Target, a bacterial EthD domain-containing protein: MIVVLGFYKRHPDLSWEEFSDHWRNVHGALLRDTPEPRKAIRRYVQHHLRPNPGFPGESLPFDGFSESWYDSVESRQELWALPLWRDLVIPDEQTFLDTAATRVSVLDSQYTVIGDPITIGGEVVSFF

Starting binder, a 64-residue minibinder: MPTPEEILDAALQQAQEMMRKAKEELAQSGLSPEEKEERYEAMVDKVIAAIAKAVRLAAEMEQQ

The two are predicted to dock like this:
Amino acid sequence: MIVVLGFYKRHPDLSWEEFSDHWRNVHGALLRDTPEPRKAIRRYVQHHLRPNPGFPGESLPFDGFSESWYDSVESRQELWALPLWRDLVIPDEQTFLDTAATRVSVLDSQYTVIGDPITIGGEVVSFF
Amino acid sequence: MPTPEEILDAALQQAQEMMRKAKEELAQSGLSPEEKEERYEAMVDKVIAAIAKAVRLAAEMEQQ
């Protein structure tokens, strides 16, 4: 099992609210309701990072990040190779993300042979 | 004992402080714009790694 973190900046033409609404209600629904990503992604969580933290600290250099859980690196690459990913998912990302600013981090589990992860997305939107 | 959510929140606060300090140090440095950008990007990588570690720790705690 691997966890892929995607760190995103919003498209420069969008307010944070427009970015957040599209990501949750359009992009999130696309992944949840399309069979291939729904089967390949074991857990999908979106962390929406508000630009006003209420304290004098510096805002993070992202508008949000996602957790996507896959069985393996190969399983994720197989999903990304599908025409529907190129033709539906990537074009949707381009409408609300600054895709050149996207950063990805992959967390491998090291020899953990313990059951399926339990969902606790906390205060963020958890799709499945 | 911290919850998985509290672990992630603490890591996000730490990441914000890391970015604040880096921005202040670069603003007061005599570095070129190119050197400042390179150091800023390196700090962004460190912030990503810190958040990733917190996500992993929170997930491991949920499975206990």

The binder's two helices lie against a target sheet bearing the hydrophobic L5, F7, L49, F65 and W69 and the charged R43, E67 and R103, with the target's G57 to F62 stretch alongside. All structures and binding effects here are model predictions, and experiments might show otherwise. Every substitution is in the binder, and each mutant is compared with the baseline, the best design so far.

Q: What do R20Y in helix 1 and V55L in helix 2 do together?

A: The modelled interaction gets much weaker. R20 originally rests against target E58, and V55 against target L5 and E67. The mutant has no reliable pose, so either the lost positive charge or leucine's extra bulk could be responsible.

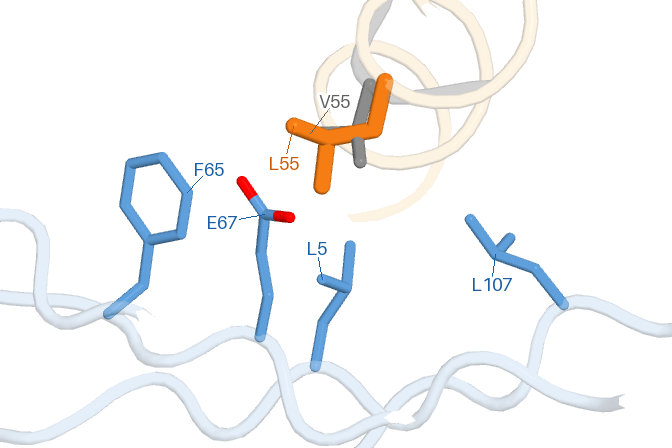
V55L overlaid on the earlier pose near target L5, F65, E67 and L107, with the old side chain gray, the new one orange and target residues blue. Each close-up shows one of several predicted models, with close polar atoms joined by dashes; some don't hold up in repeat predictions, and the text doesn't count them.

Q: How does A15Y in helix 1 fare with V44Y in helix 2?

A: The calculation strongly disfavors the pair. A15 only grazes target L60, while V44 nestles against target P61, F62 and R103. No dependable placement emerges, perhaps because there is too little room for tyrosine at one or both positions.

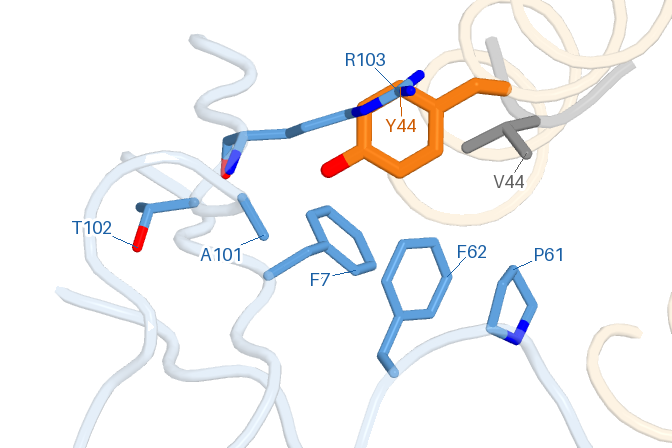
V44Y overlaid on the earlier pose beside target F7, P61, F62 and R103.

Q: What if A15Y is paired with K23R, also in helix 1?

A: This mutant underperforms badly in silico. Arginine could in principle keep K23's salt bridge to target E58, but the pose is too uncertain to tell. A15Y, shared with the previous mutant, is the natural suspect, though it is never tested alone.

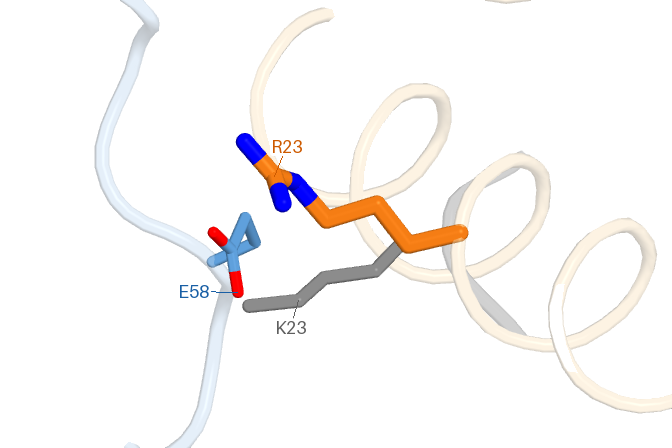
K23R overlaid on the earlier pose next to target E58.

Q: What comes of E41M and A52V in helix 2?

A: Predicted binding is far weaker, again without a trustworthy pose. Methionine cannot replace E41's salt bridge to target R103. Valine also adds branched bulk where A52 just brushes target L5, S105 and L107, so either change might hurt.

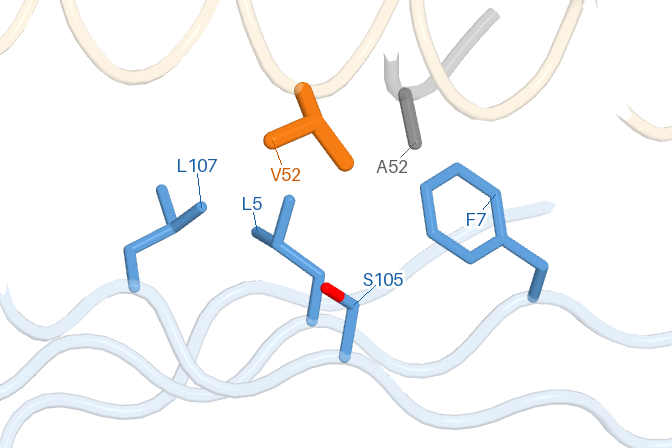
A52V beside target L5, F7, S105 and L107.

Q: What does L8K do in helix 1?

A: The modelled interaction gets stronger, and L8K joins the baseline. Leucine packed against target F65, whereas lysine forms a salt bridge with target E67, despite the like charge of target R43 nearby. The pose shifts: binder Q14 now hydrogen-bonds to the backbone of target F127, and binder Q14 and M18 meet target F128. The benefit probably reflects both the charge pair and this new hold on the target's aromatic tail.

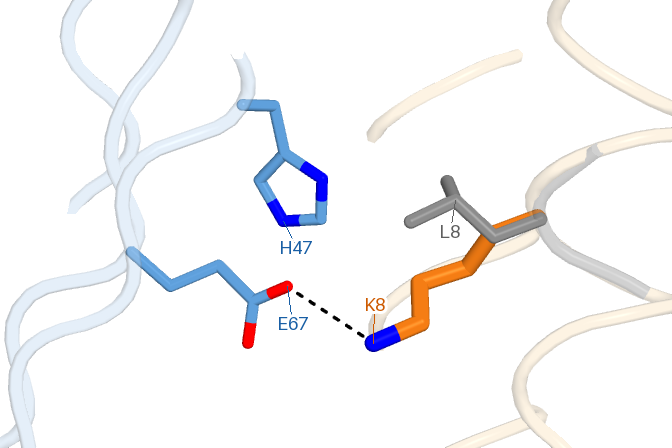
L8K near target H47 and E67, with the old binder overlaid on the new pose.

Q: How do A54P and R56I in helix 2 perform?

A: They underperform in silico. Position 54 loses its contact with target F127, and position 56 trades a hydrogen bond to target Q110 for packing on target V3 and L107. The binder shifts, reaching target F65 through V55 and target W69 through Q63, but A11 and Q14 let go of the tail. Proline may distort the helix, though its effect is not isolated.

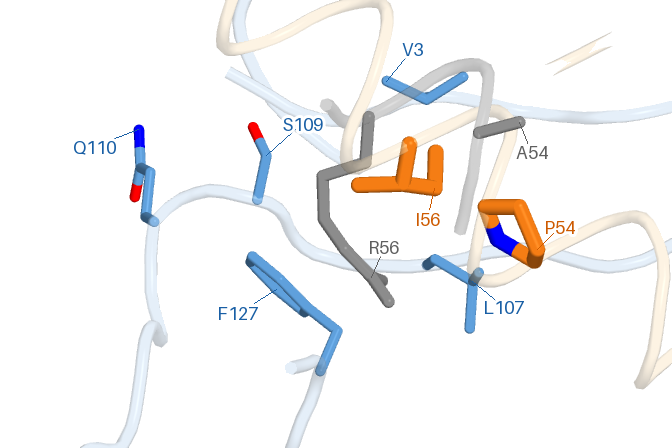
A54P and R56I with target V3, L107, Q110 and F127.

Q: What happens with M19R in helix 1 and V55I in helix 2?

A: The modelled interaction weakens sharply, leaving no credible pose. Arginine puts a charge where M19 lay against target P61, and isoleucine enlarges a residue fitted among target L5, E67 and L107. Both mutants that enlarge V55 fare poorly, which suggests a tight space, but each carries another substitution.

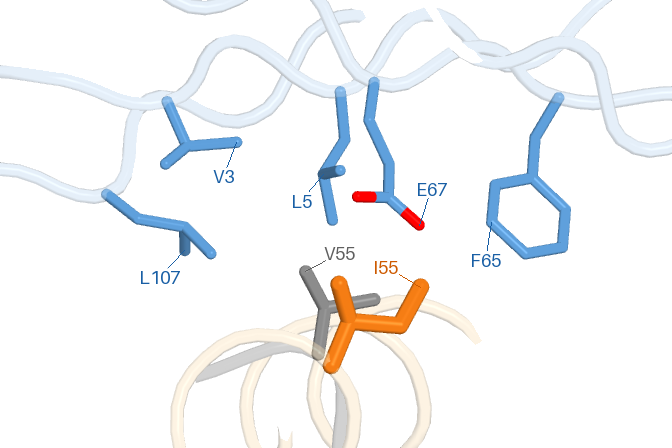
V55I overlaid on the earlier pose among target L5, F65, E67 and L107.

Q: What about Q14I in helix 1 with R56Y in helix 2?

A: The pair is heavily disfavored by the calculation. Isoleucine cannot make Q14's hydrogen bond to the target F127 backbone and finds no lasting contact. Y56 lies against target L107 and Q110 without arginine's hydrogen bond. Binder M18, V47 and A50 all lose target F128, so release of the tail is a plausible cause.

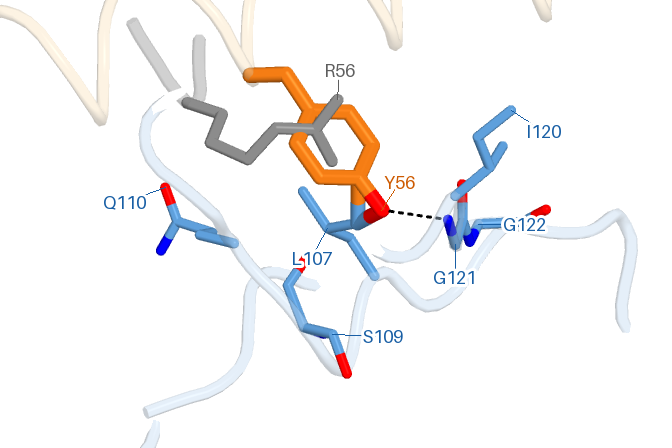
R56Y near target L107, S109, Q110 and I120.

Q: What is the effect of M1G at the N-terminus with K23V in helix 1?

A: This mutant outperforms the baseline in silico, and both substitutions are kept. Position 1 has no stable target contact either way. V23 gives up the salt bridge to target E58 and settles against target G57, while binder A15 gains target F128. That salt bridge appears dispensable, though the credit cannot be divided between the two changes.

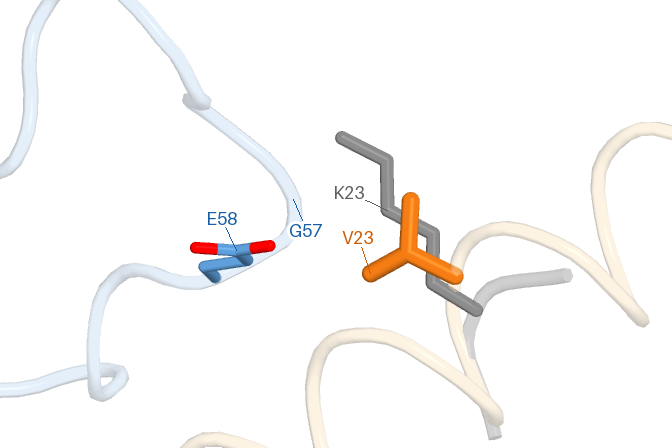
K23V beside target G57 and E58.

Q: How does A10L in helix 1 compare?

A: Predicted binding is about the same, so the baseline stays. Alanine scarcely reached target F127, and leucine packs against both it and target V125. Binder L57 loses target I118, however, which may offset the added hydrophobic contact.

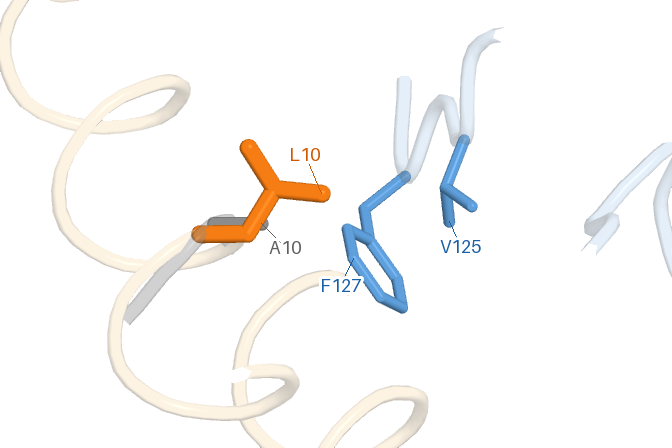
A10L next to target V125 and F127.

Q: What follows from V23N in helix 1 and M61I in helix 2?

A: The calculation favors them, and both are carried forward. N23 replaces valine's packing on target G57 with a hydrogen bond to its backbone, a good use for a short amide. I61 drops methionine's faint contact with target I120, and binder L12 loses target F65. The hydrogen bond is a likely contributor, but V23N is not tested alone.

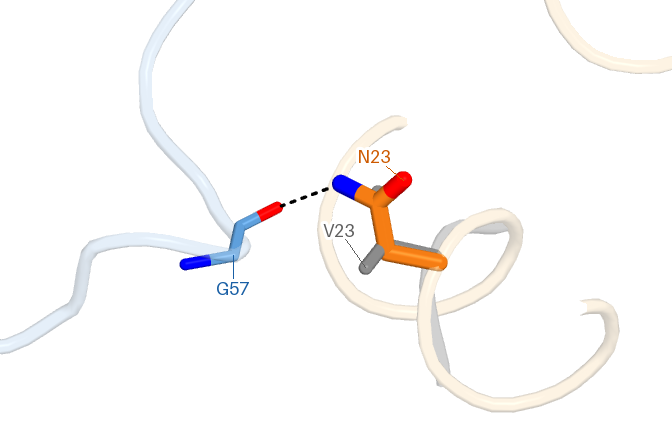
V23N beside target G57.

Q: How do D9Q and Q16E in helix 1 fare?

A: The modelled interaction is essentially unchanged, and neither is kept. Position 9 stays clear of the target, and E16 rests on target L60 as the similarly shaped glutamine did. Binder L12 regains target F65 without evident benefit.

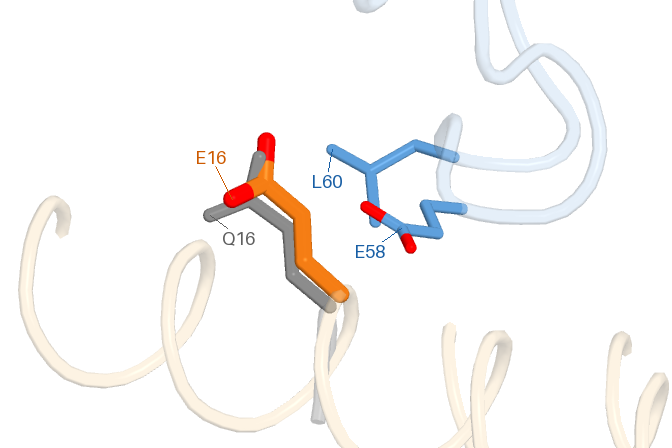
Q16E near target E58 and L60.

Q: What does P2L do in the N-terminal loop?

A: It performs on a par with the baseline in silico and is set aside. Proline packed against target I120, while leucine only skims target V125, suggesting that this peripheral contact matters little.

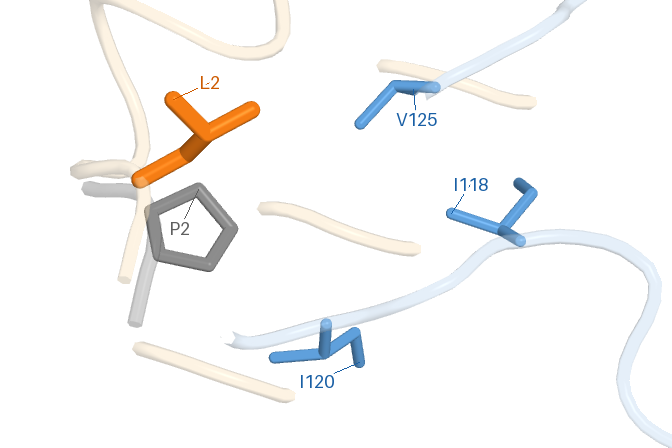
P2L near target I118, I120 and V125.

Q: What happens when E62R reverses a charge in helix 2?

A: The calculation shows no real preference, so E62 remains. Its salt bridge with target R43 becomes a close approach of like charges. New contacts may compensate: binder P2 meets target T119, binder K8 meets target H47, and binder K53 hydrogen-bonds to the target S126 backbone.

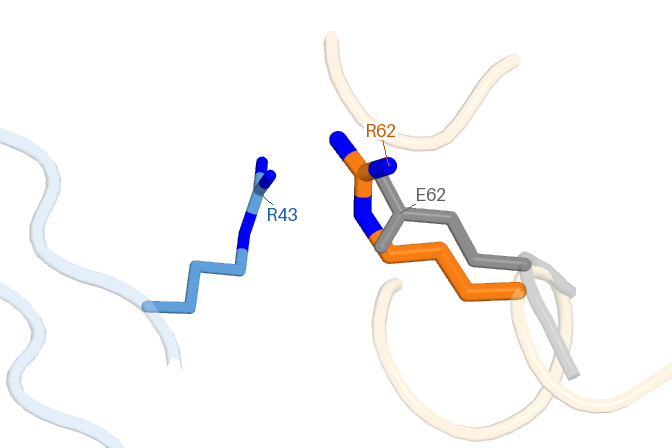
E62R next to target R43.

Q: What if A10L and Q16E are combined?

A: Predicted binding stays level, and the baseline stands. L10 again covers target V125 and F127, E16 keeps target L60, and binder L12 recovers target F65. Both substitutions seem tolerated without being useful.

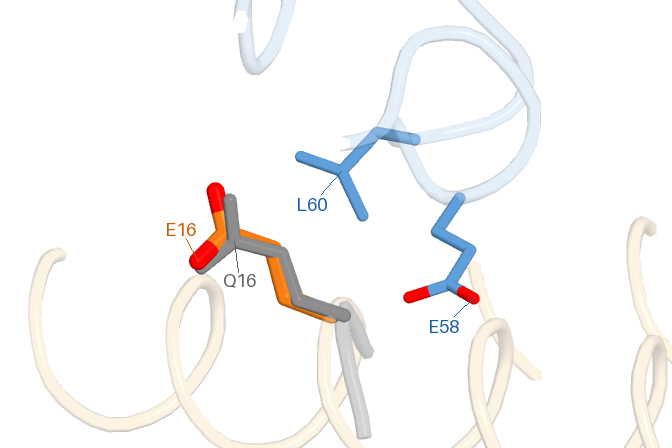
Q16E beside target E58 and L60.

Q: And A10L with E37R in helix 2?

A: The modelled interaction hardly changes, and neither is adopted. L10 packs on target F127, while position 37 has no persistent target contact with either charge. Extra hydrophobic bulk at position 10 once more brings no clear gain.

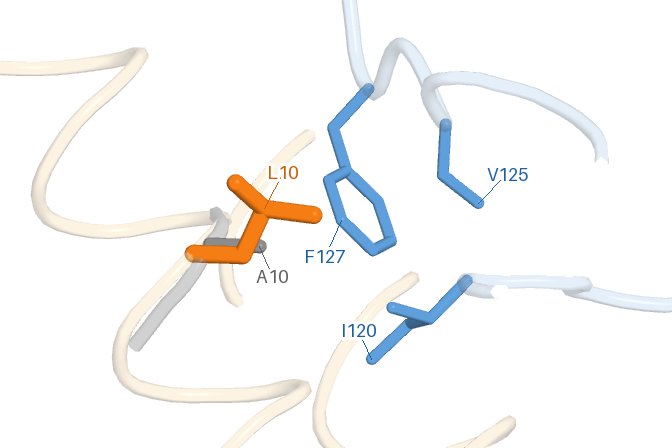
A10L near target I120, V125 and F127.

The best design carries M1G, L8K, V23N (originally K23) and M61I. It far outperforms the starting binder in silico, and its interface is predicted with confidence.

Final binder: GPTPEEIKDAALQQAQEMMRKANEELAQSGLSPEEKEERYEAMVDKVIAAIAKAVRLAAEIEQQ

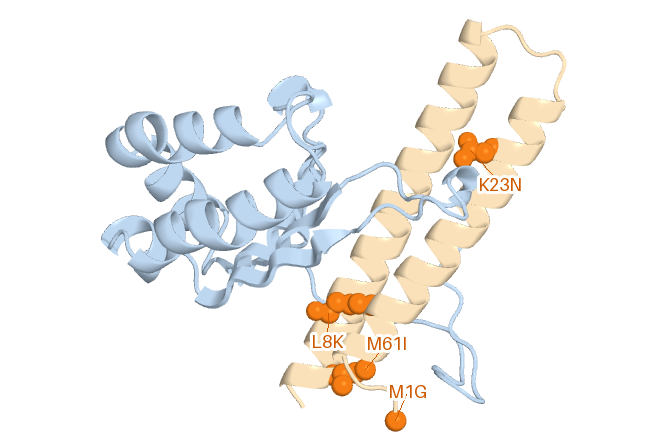
The final complex, with the target pale blue, the binder pale orange and side chains that differ from the start as orange spheres.

Q: What does this target want from a binder?

A: The predictions favor a hydrophobic core, with binder V44, I48, I51 and V55 covering target P61, F62, F7, F65 and L5, and binder M19 against target L60 and P61. Around it, they favor lysine at position 8 for target E67, acidic residues at 41 and 45 for target R103, and asparagine at 23 for the target G57 backbone.

The favored designs also hold the target's F127 and F128 tail, using the amide of binder Q14, the flexible M18 and small alanines at 11, 15, 50 and 54. Binder R56 stays against target Q110, while positions 2, 9, 10, 16, 37 and 62 tolerate the changes tried.

The calculations argue against added bulk at binder positions 15, 44, 52 and 55, proline at 54, a charge at 19, and loss of the polar side chains at 14, 20, 41 and 56. These warnings all come from paired substitutions, so each is tentative.